Researcher: What surface does this nanobody cover on its target, the DUF5318 domain-containing protein from Acidithrix?

Modeller: A patch of aromatic and aliphatic side chains on strands, bordered by helices and loops that carry charged groups. All structures and binding effects here are computed, not measured.

Researcher: The target sequence is MERQSKIDISGVNERTVDFVLARRALLRAFGRGEVLKTEICDAQPELMRAALNLGKPKSSICPICRDTKLVSVYFAFGPKLPAHGRCLNSESEIDSILSRHIDAKVYEVEVCLNCKWNHLDRLLAPFVFGEESA

The starting binder is QVQLVESGGGLVQPGGSLRLSCAASRSLLRLFYAGWYRQAPGKERESVASHYVDGSTNYADSVKGRFTISRDNAKNTVYLQMNSLKPEDTAVYYCTTRKLFARELSWGQGTQVTVSS

Here is the predicted structure of the unmutated complex.
Amino acid sequence: MERQSKIDISGVNERTVDFVLARRALLRAFGRGEVLKTEICDAQPELMRAALNLGKPKSSICPICRDTKLVSVYFAFGPKLPAHGRCLNSESEIDSILSRHIDAKVYEVEVCLNCKWNHLDRLLAPFVFGEESA
Amino acid sequence: QVQLVESGGGLVQPGGSLRLSCAASRSLLRLFYAGWYRQAPGKERESVASHYVDGSTNYADSVKGRFTISRDNAKNTVYLQMNSLKPEDTAVYYCTTRKLFARELSWGQGTQVTVSS
């Protein structure tokens, strides 16, 4: 069963920021011995529990252990959300947050269940220029 | 564990400027956000400025337009530029950071800013 996360904001332009360059730079620094494995395979227990229970399979493989497919976990931040973020458990929750024209942001985090590698993949946020006319 | 060291505080006259620095012991790329809080005598600690991993910022209404937060990832340093300082800005200023999914903030030891004529 393939359950790829697909985020679509009906009626609202989506803004996406990816972290590909930062991820690449970190992995290059790791390969040069400038960063320790313990510094990048450092997913906290709560993140690991979220990844285990709510993680959505990715097709990509962990760049550190090179043996385990990664999972995605989603966190929302915003004015009426917990300061440490709220872990989202379904695609409908993600869509709901992004469609509600609030100053909320959803972060996609990749996690390796084997070695605890973790990194931000994307920021998903709606563009909200003026309200739509009634 | 991220260690944070603030610097740049001091005594300044009203209308003056100061630049606070916060050196982090680890790459800022591993931190979800970094920010500044302040605490005046007899008051609760309050958020002043925040800089998120995506480059977005947020400011307290009382400092908006006068204070600017920035970060230099190559130096692992967060800055707070404080212009048009007022006596009401007198406080101990703390640098803070948070990893994604961390429940608690990491705090520096603080730097004193005193604005008086």

Numbering runs sequentially along each chain, not by an antibody scheme, and the parent is always the best design so far. In the binder's CDR3, F101 rests on target E46, L47 and F75, and R103 forms a salt bridge with E46. Does F101R+R103H raise binding?

Modeller: It doesn't; predicted binding falls, so the parent stays. The variant has no reliable pose from which to read contacts. Giving up both an aromatic ring and a salt bridge may be responsible, but the changes can't be separated.

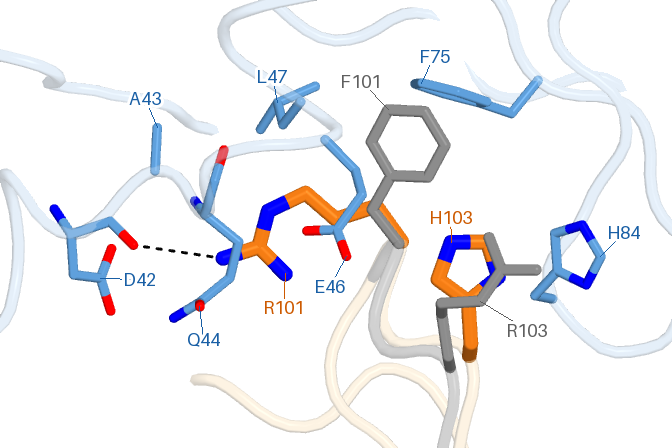
F101R+R103H near target E46, L47 and F75, with old side chains gray, new ones orange and target residues blue. Each close-up shows one of several predicted models, with close polar atoms joined by dashes; only those that persist from model to model count as bonds in the text.

Researcher: Binder L100 lies against target F77, V109 and L120. How does L100F+F101N, which also replaces that neighbouring ring, alter the interaction?

Modeller: The predicted interaction is greatly enhanced, and this becomes the parent. F100 keeps leucine's partners and adds target L47, F75 and Y107. N101 touches target Q44 and F75 and hydrogen-bonds to the backbone of L47 and H84. Elsewhere, binder R26 and D54 gain salt bridges to target E39 and R15. A fuller hydrophobic patch with a polar anchor beside it could explain the gain, though this variant can't divide the credit.

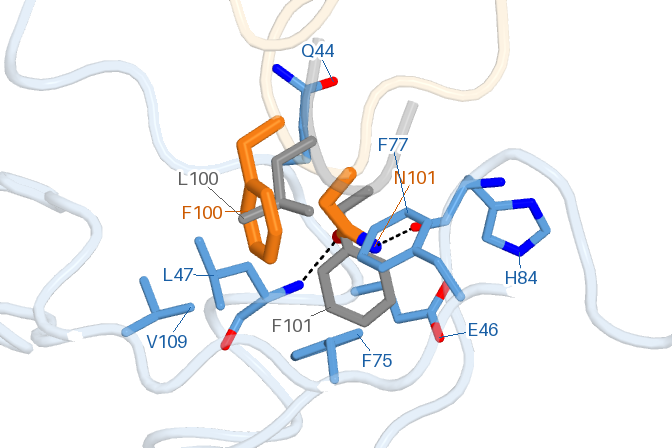
L100F+F101N among target Q44, L47, F75, F77 and H84.

Researcher: In CDR1, R30 touches target L26 and I40, pairs with D42, and hydrogen-bonds to N118 and the E39 backbone. Does R30K bind more tightly than the parent?

Modeller: Yes, it's predicted to, and it is carried forward. Lysine keeps the D42 salt bridge and N118 hydrogen bonds, while the backbone bond to E39 moves to I40. Its compact charged tip may fit better among these oxygens.

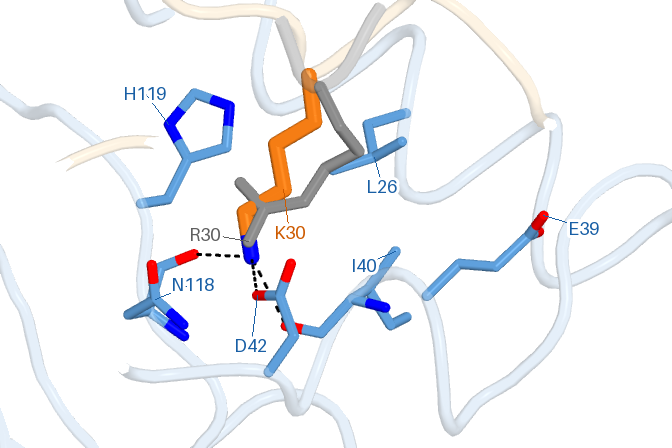
R30K beside target I40, D42 and N118.

Researcher: Is binding preserved with K30F, which replaces that lysine between target I40, D42 and N118?

Modeller: No, predicted binding is sharply reduced, so lysine stays. The ring leans on target L26 and E39 but can supply neither the salt bridge nor the hydrogen bonds, which probably accounts for the loss.

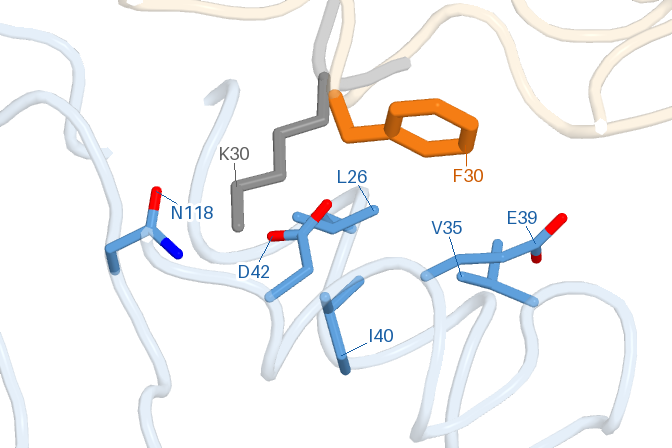
K30F near target L26, E39 and D42.

Researcher: Binder F32 sits against target F77 and Y107. D54, in CDR2, pairs with target K105 and touches L123. Does F32Y+D54R compromise binding?

Modeller: Yes, severely in the prediction, and neither change is kept. Y32 now meets target L120, and R54 turns to V17 and F19. Binder S56 also loses its hydrogen bond to K105. Charge reversal next to a lysine is a plausible cause, but the displaced ring could matter too.

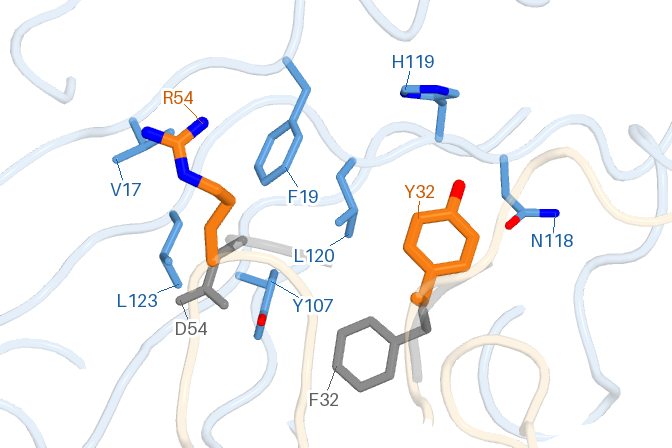
F32Y+D54R with target V17, F19, Y107 and L120.

Researcher: The parent's S56 has that hydrogen bond to target K105, and its R98, in CDR3, touches target A83. Does S56A+R98Y raise binding?

Modeller: It doesn't; predicted binding drops steeply, and the parent stands. A56 only grazes the target, while Y98 meets target F77 and H84, bonding to the latter's backbone. The binder shifts, and its CDR1 loses contacts with target L26 and E39. Either the missing hydroxyl or the new ring might be to blame.

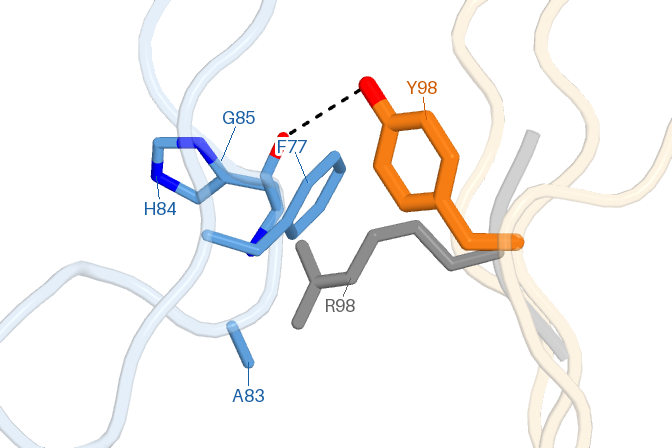
R98Y near target F77, A83 and H84, with the old binder laid onto the new pose.

Researcher: Y33, in CDR1, has no lasting contact with the target. How does Y33E alter the interaction?

Modeller: The modelled interaction is enhanced, making this the parent. E33 makes no steady contact either. Binder K30 gains packing against target I40, and D54 against K105, while F100 leaves Y107. The effect may be indirect; the contacts don't explain it.

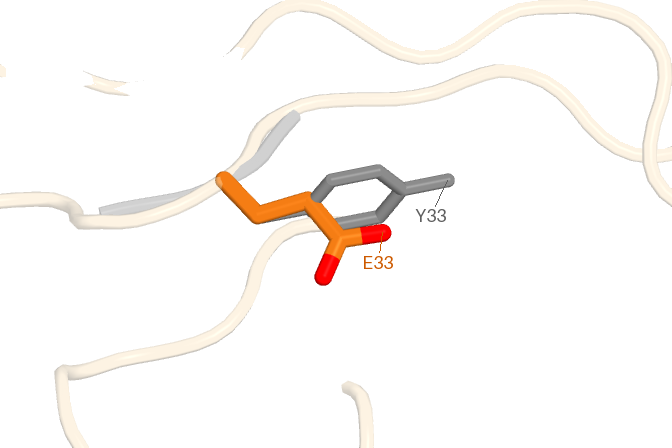
Y33E, with no target residue close enough to be drawn.

Researcher: S27, in CDR1, only brushes target V35, and N101 bonds to the backbone of target L47 and H84. Does S27A+N101H bind more tightly than the parent?

Modeller: No; predicted binding is much weaker, and both changes are dropped. A27 still just brushes V35. H101 lies on target E46, L47, F75 and H84, keeping the H84 bond but losing the one to L47. That makes histidine the likelier cause, though it isn't tested alone.

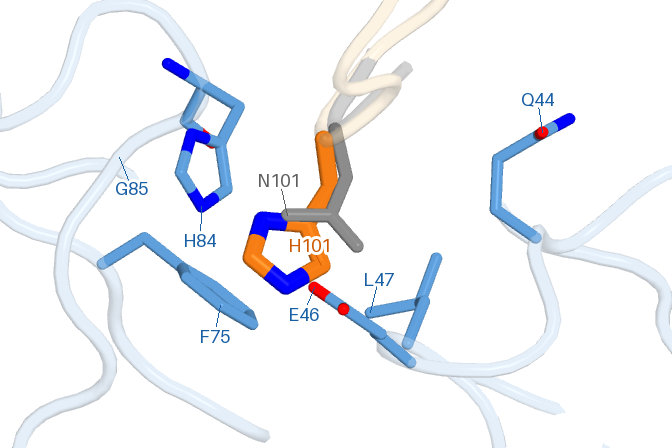
N101H among target E46, L47, F75 and H84.

Researcher: A102, in CDR3, makes only glancing contact with target Q44 and H84. Is binding preserved with A102G?

Modeller: No, it's predicted to fall greatly, so alanine remains. Glycine just skims Q44, but the pose moves and binder F100 loses target L47 and F75. Glycine frees the backbone, so alanine may be helping to hold the loop in shape.

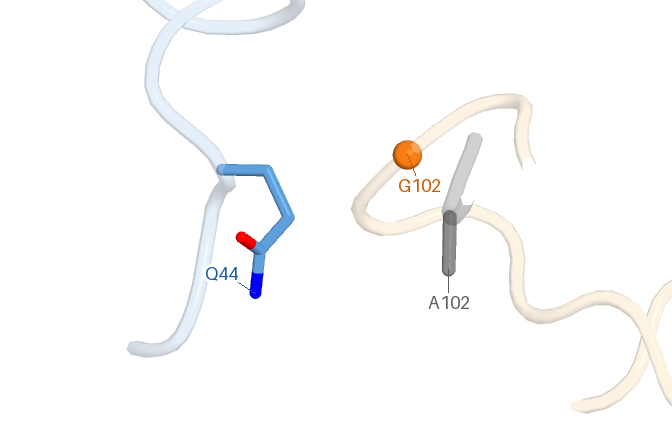
A102G next to target Q44.

Researcher: V53, in CDR2, rests on target Y107 and L120. Does V53I compromise binding?

Modeller: No, it roughly matches the parent in the prediction, so valine stays. Isoleucine keeps L120 and exchanges Y107 for target F19, apparently an even trade of hydrophobic contacts.

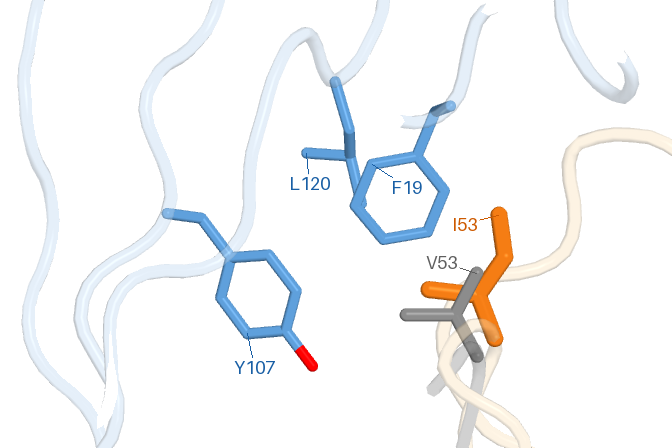
V53I with target F19, Y107 and L120.

Researcher: L29, in CDR1, touches L26 on a target helix. Does L29M raise binding?

Modeller: It doesn't; computed binding is about flat, and the parent is unchanged. Methionine also reaches target A25 and A29, but its flexibility may offset that extra contact.

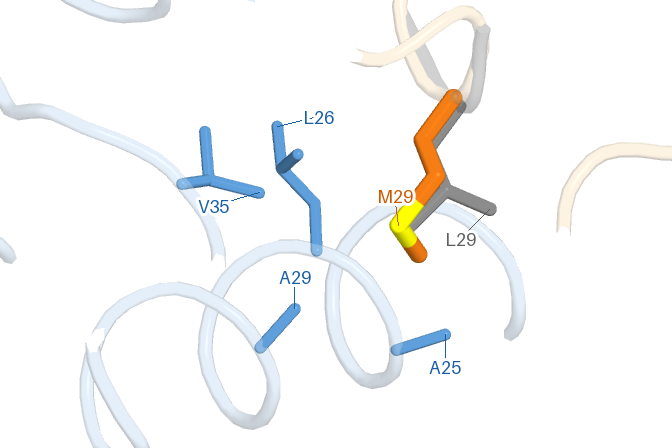
L29M against target A25, L26 and A29.

Researcher: Back to binder N101, which touches target Q44 and F75 and bonds to the L47 and H84 backbone. How does N101F alter the interaction?

Modeller: The predicted interaction is greatly diminished, so asparagine stays. The ring contacts target E46, L47, A50, F75 and C87, but the hydrogen bonds vanish and the binder shifts. With F100 next door, a small polar group seems to suit this spot better than more hydrophobic bulk.

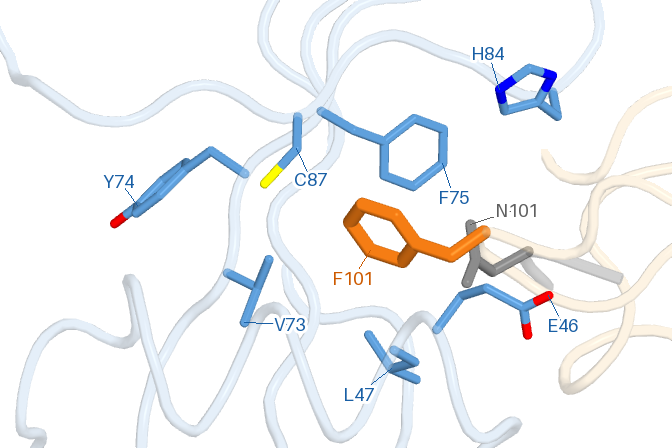
N101F near target E46, L47, F75 and C87.

Researcher: Binder K30 engages target L26, I40, D42 and N118, and N101 still has its backbone bonds. Does K30R+N101M bind more tightly than the parent?

Modeller: No; modelled binding is far weaker, and neither is adopted. R30 keeps the salt bridge and backbone bonds. M101 meets target L47, A50, F75 and C87 without hydrogen bonding, and in the shifted pose binder F100 loses L47 and F77. Both may contribute: arginine trailed lysine earlier, and methionine lacks asparagine's amide.

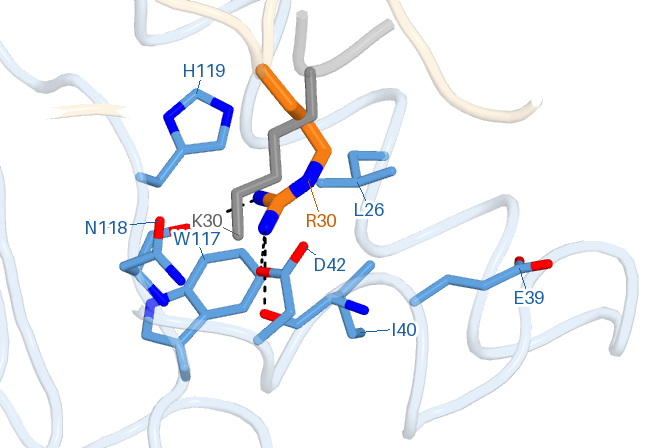
K30R beside target L26, I40, D42 and N118.

Researcher: The parent's R103 pairs with target E46, and both touches and hydrogen-bonds to H84. Is binding preserved with R103F?

Modeller: No, it's reduced in the prediction, so arginine stays. The binder repositions, with F103 on target F75, F77 and V109. Losing the polar links, and competing for the patch that binder F100 uses, could both cost it.

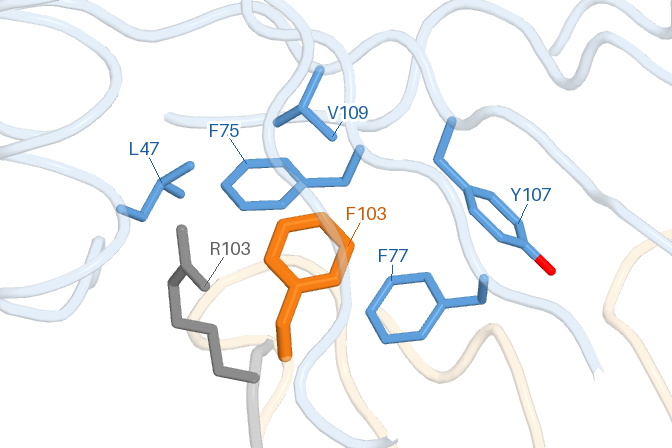
R103F near target F75, F77 and V109, with the old binder laid onto the new pose.

Researcher: Binder F100 covers target L47, F75, F77, V109 and L120. Does F100L compromise binding?

Modeller: Yes, predicted binding falls a long way, and phenylalanine is retained. Leucine reaches only V109 and L120. This isolates position 100 and suggests that the ring is needed to span the patch and meet the target's phenylalanines.

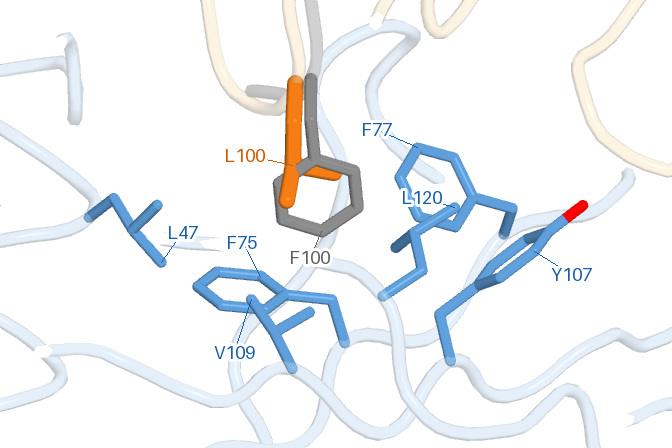
F100L among target L47, F75, F77, V109 and L120.

Researcher: Which design is best overall?

Modeller: The one carrying R30K+Y33E+L100F+F101N, predicted to bind far better than the start, with a confidently modelled interface. Its sequence is QVQLVESGGGLVQPGGSLRLSCAASRSLLKLFEAGWYRQAPGKERESVASHYVDGSTNYADSVKGRFTISRDNAKNTVYLQMNSLKPEDTAVYYCTTRKFNARELSWGQGTQVTVSS

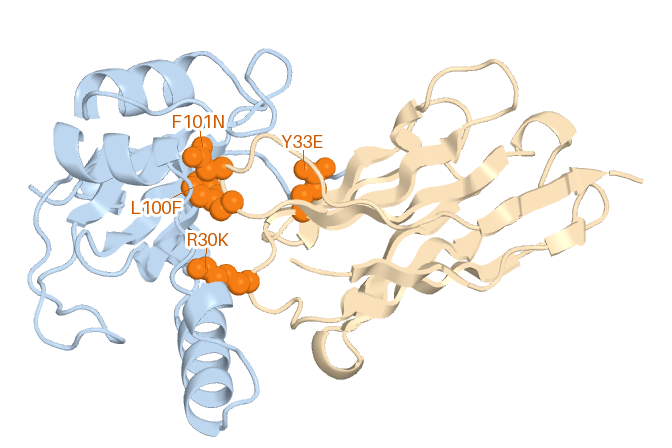
The final complex, with the target pale blue, the binder pale orange and side chains that differ from the start as orange spheres.

Researcher: What does this target want from a binder?

Modeller: The predictions favor a hydrophobic centre with well-matched polar groups around it. In CDR3, that means phenylalanine at 100 on the target's F75 and F77 patch, asparagine at 101 for the L47 and H84 backbone, alanine rather than glycine at 102, and arginine at 103 for target E46. In CDR1, they favor lysine at 30, near target D42 and N118, and glutamate over tyrosine at 33, for unclear reasons.

Binder F32 on target F77 and Y107, and D54 and S56 at target K105, look worth keeping, though each was changed only in a pair. Binder R26 and K99 add salt bridges to target E39 and D42 but are untested. Positions 29 and 53 tolerate a similar hydrophobic residue. The predictions disfavor shrinking the ring at 100, loosening CDR3, or replacing the polar anchors at 30, 101 and 103 with hydrophobic bulk, even when it touches more of the target.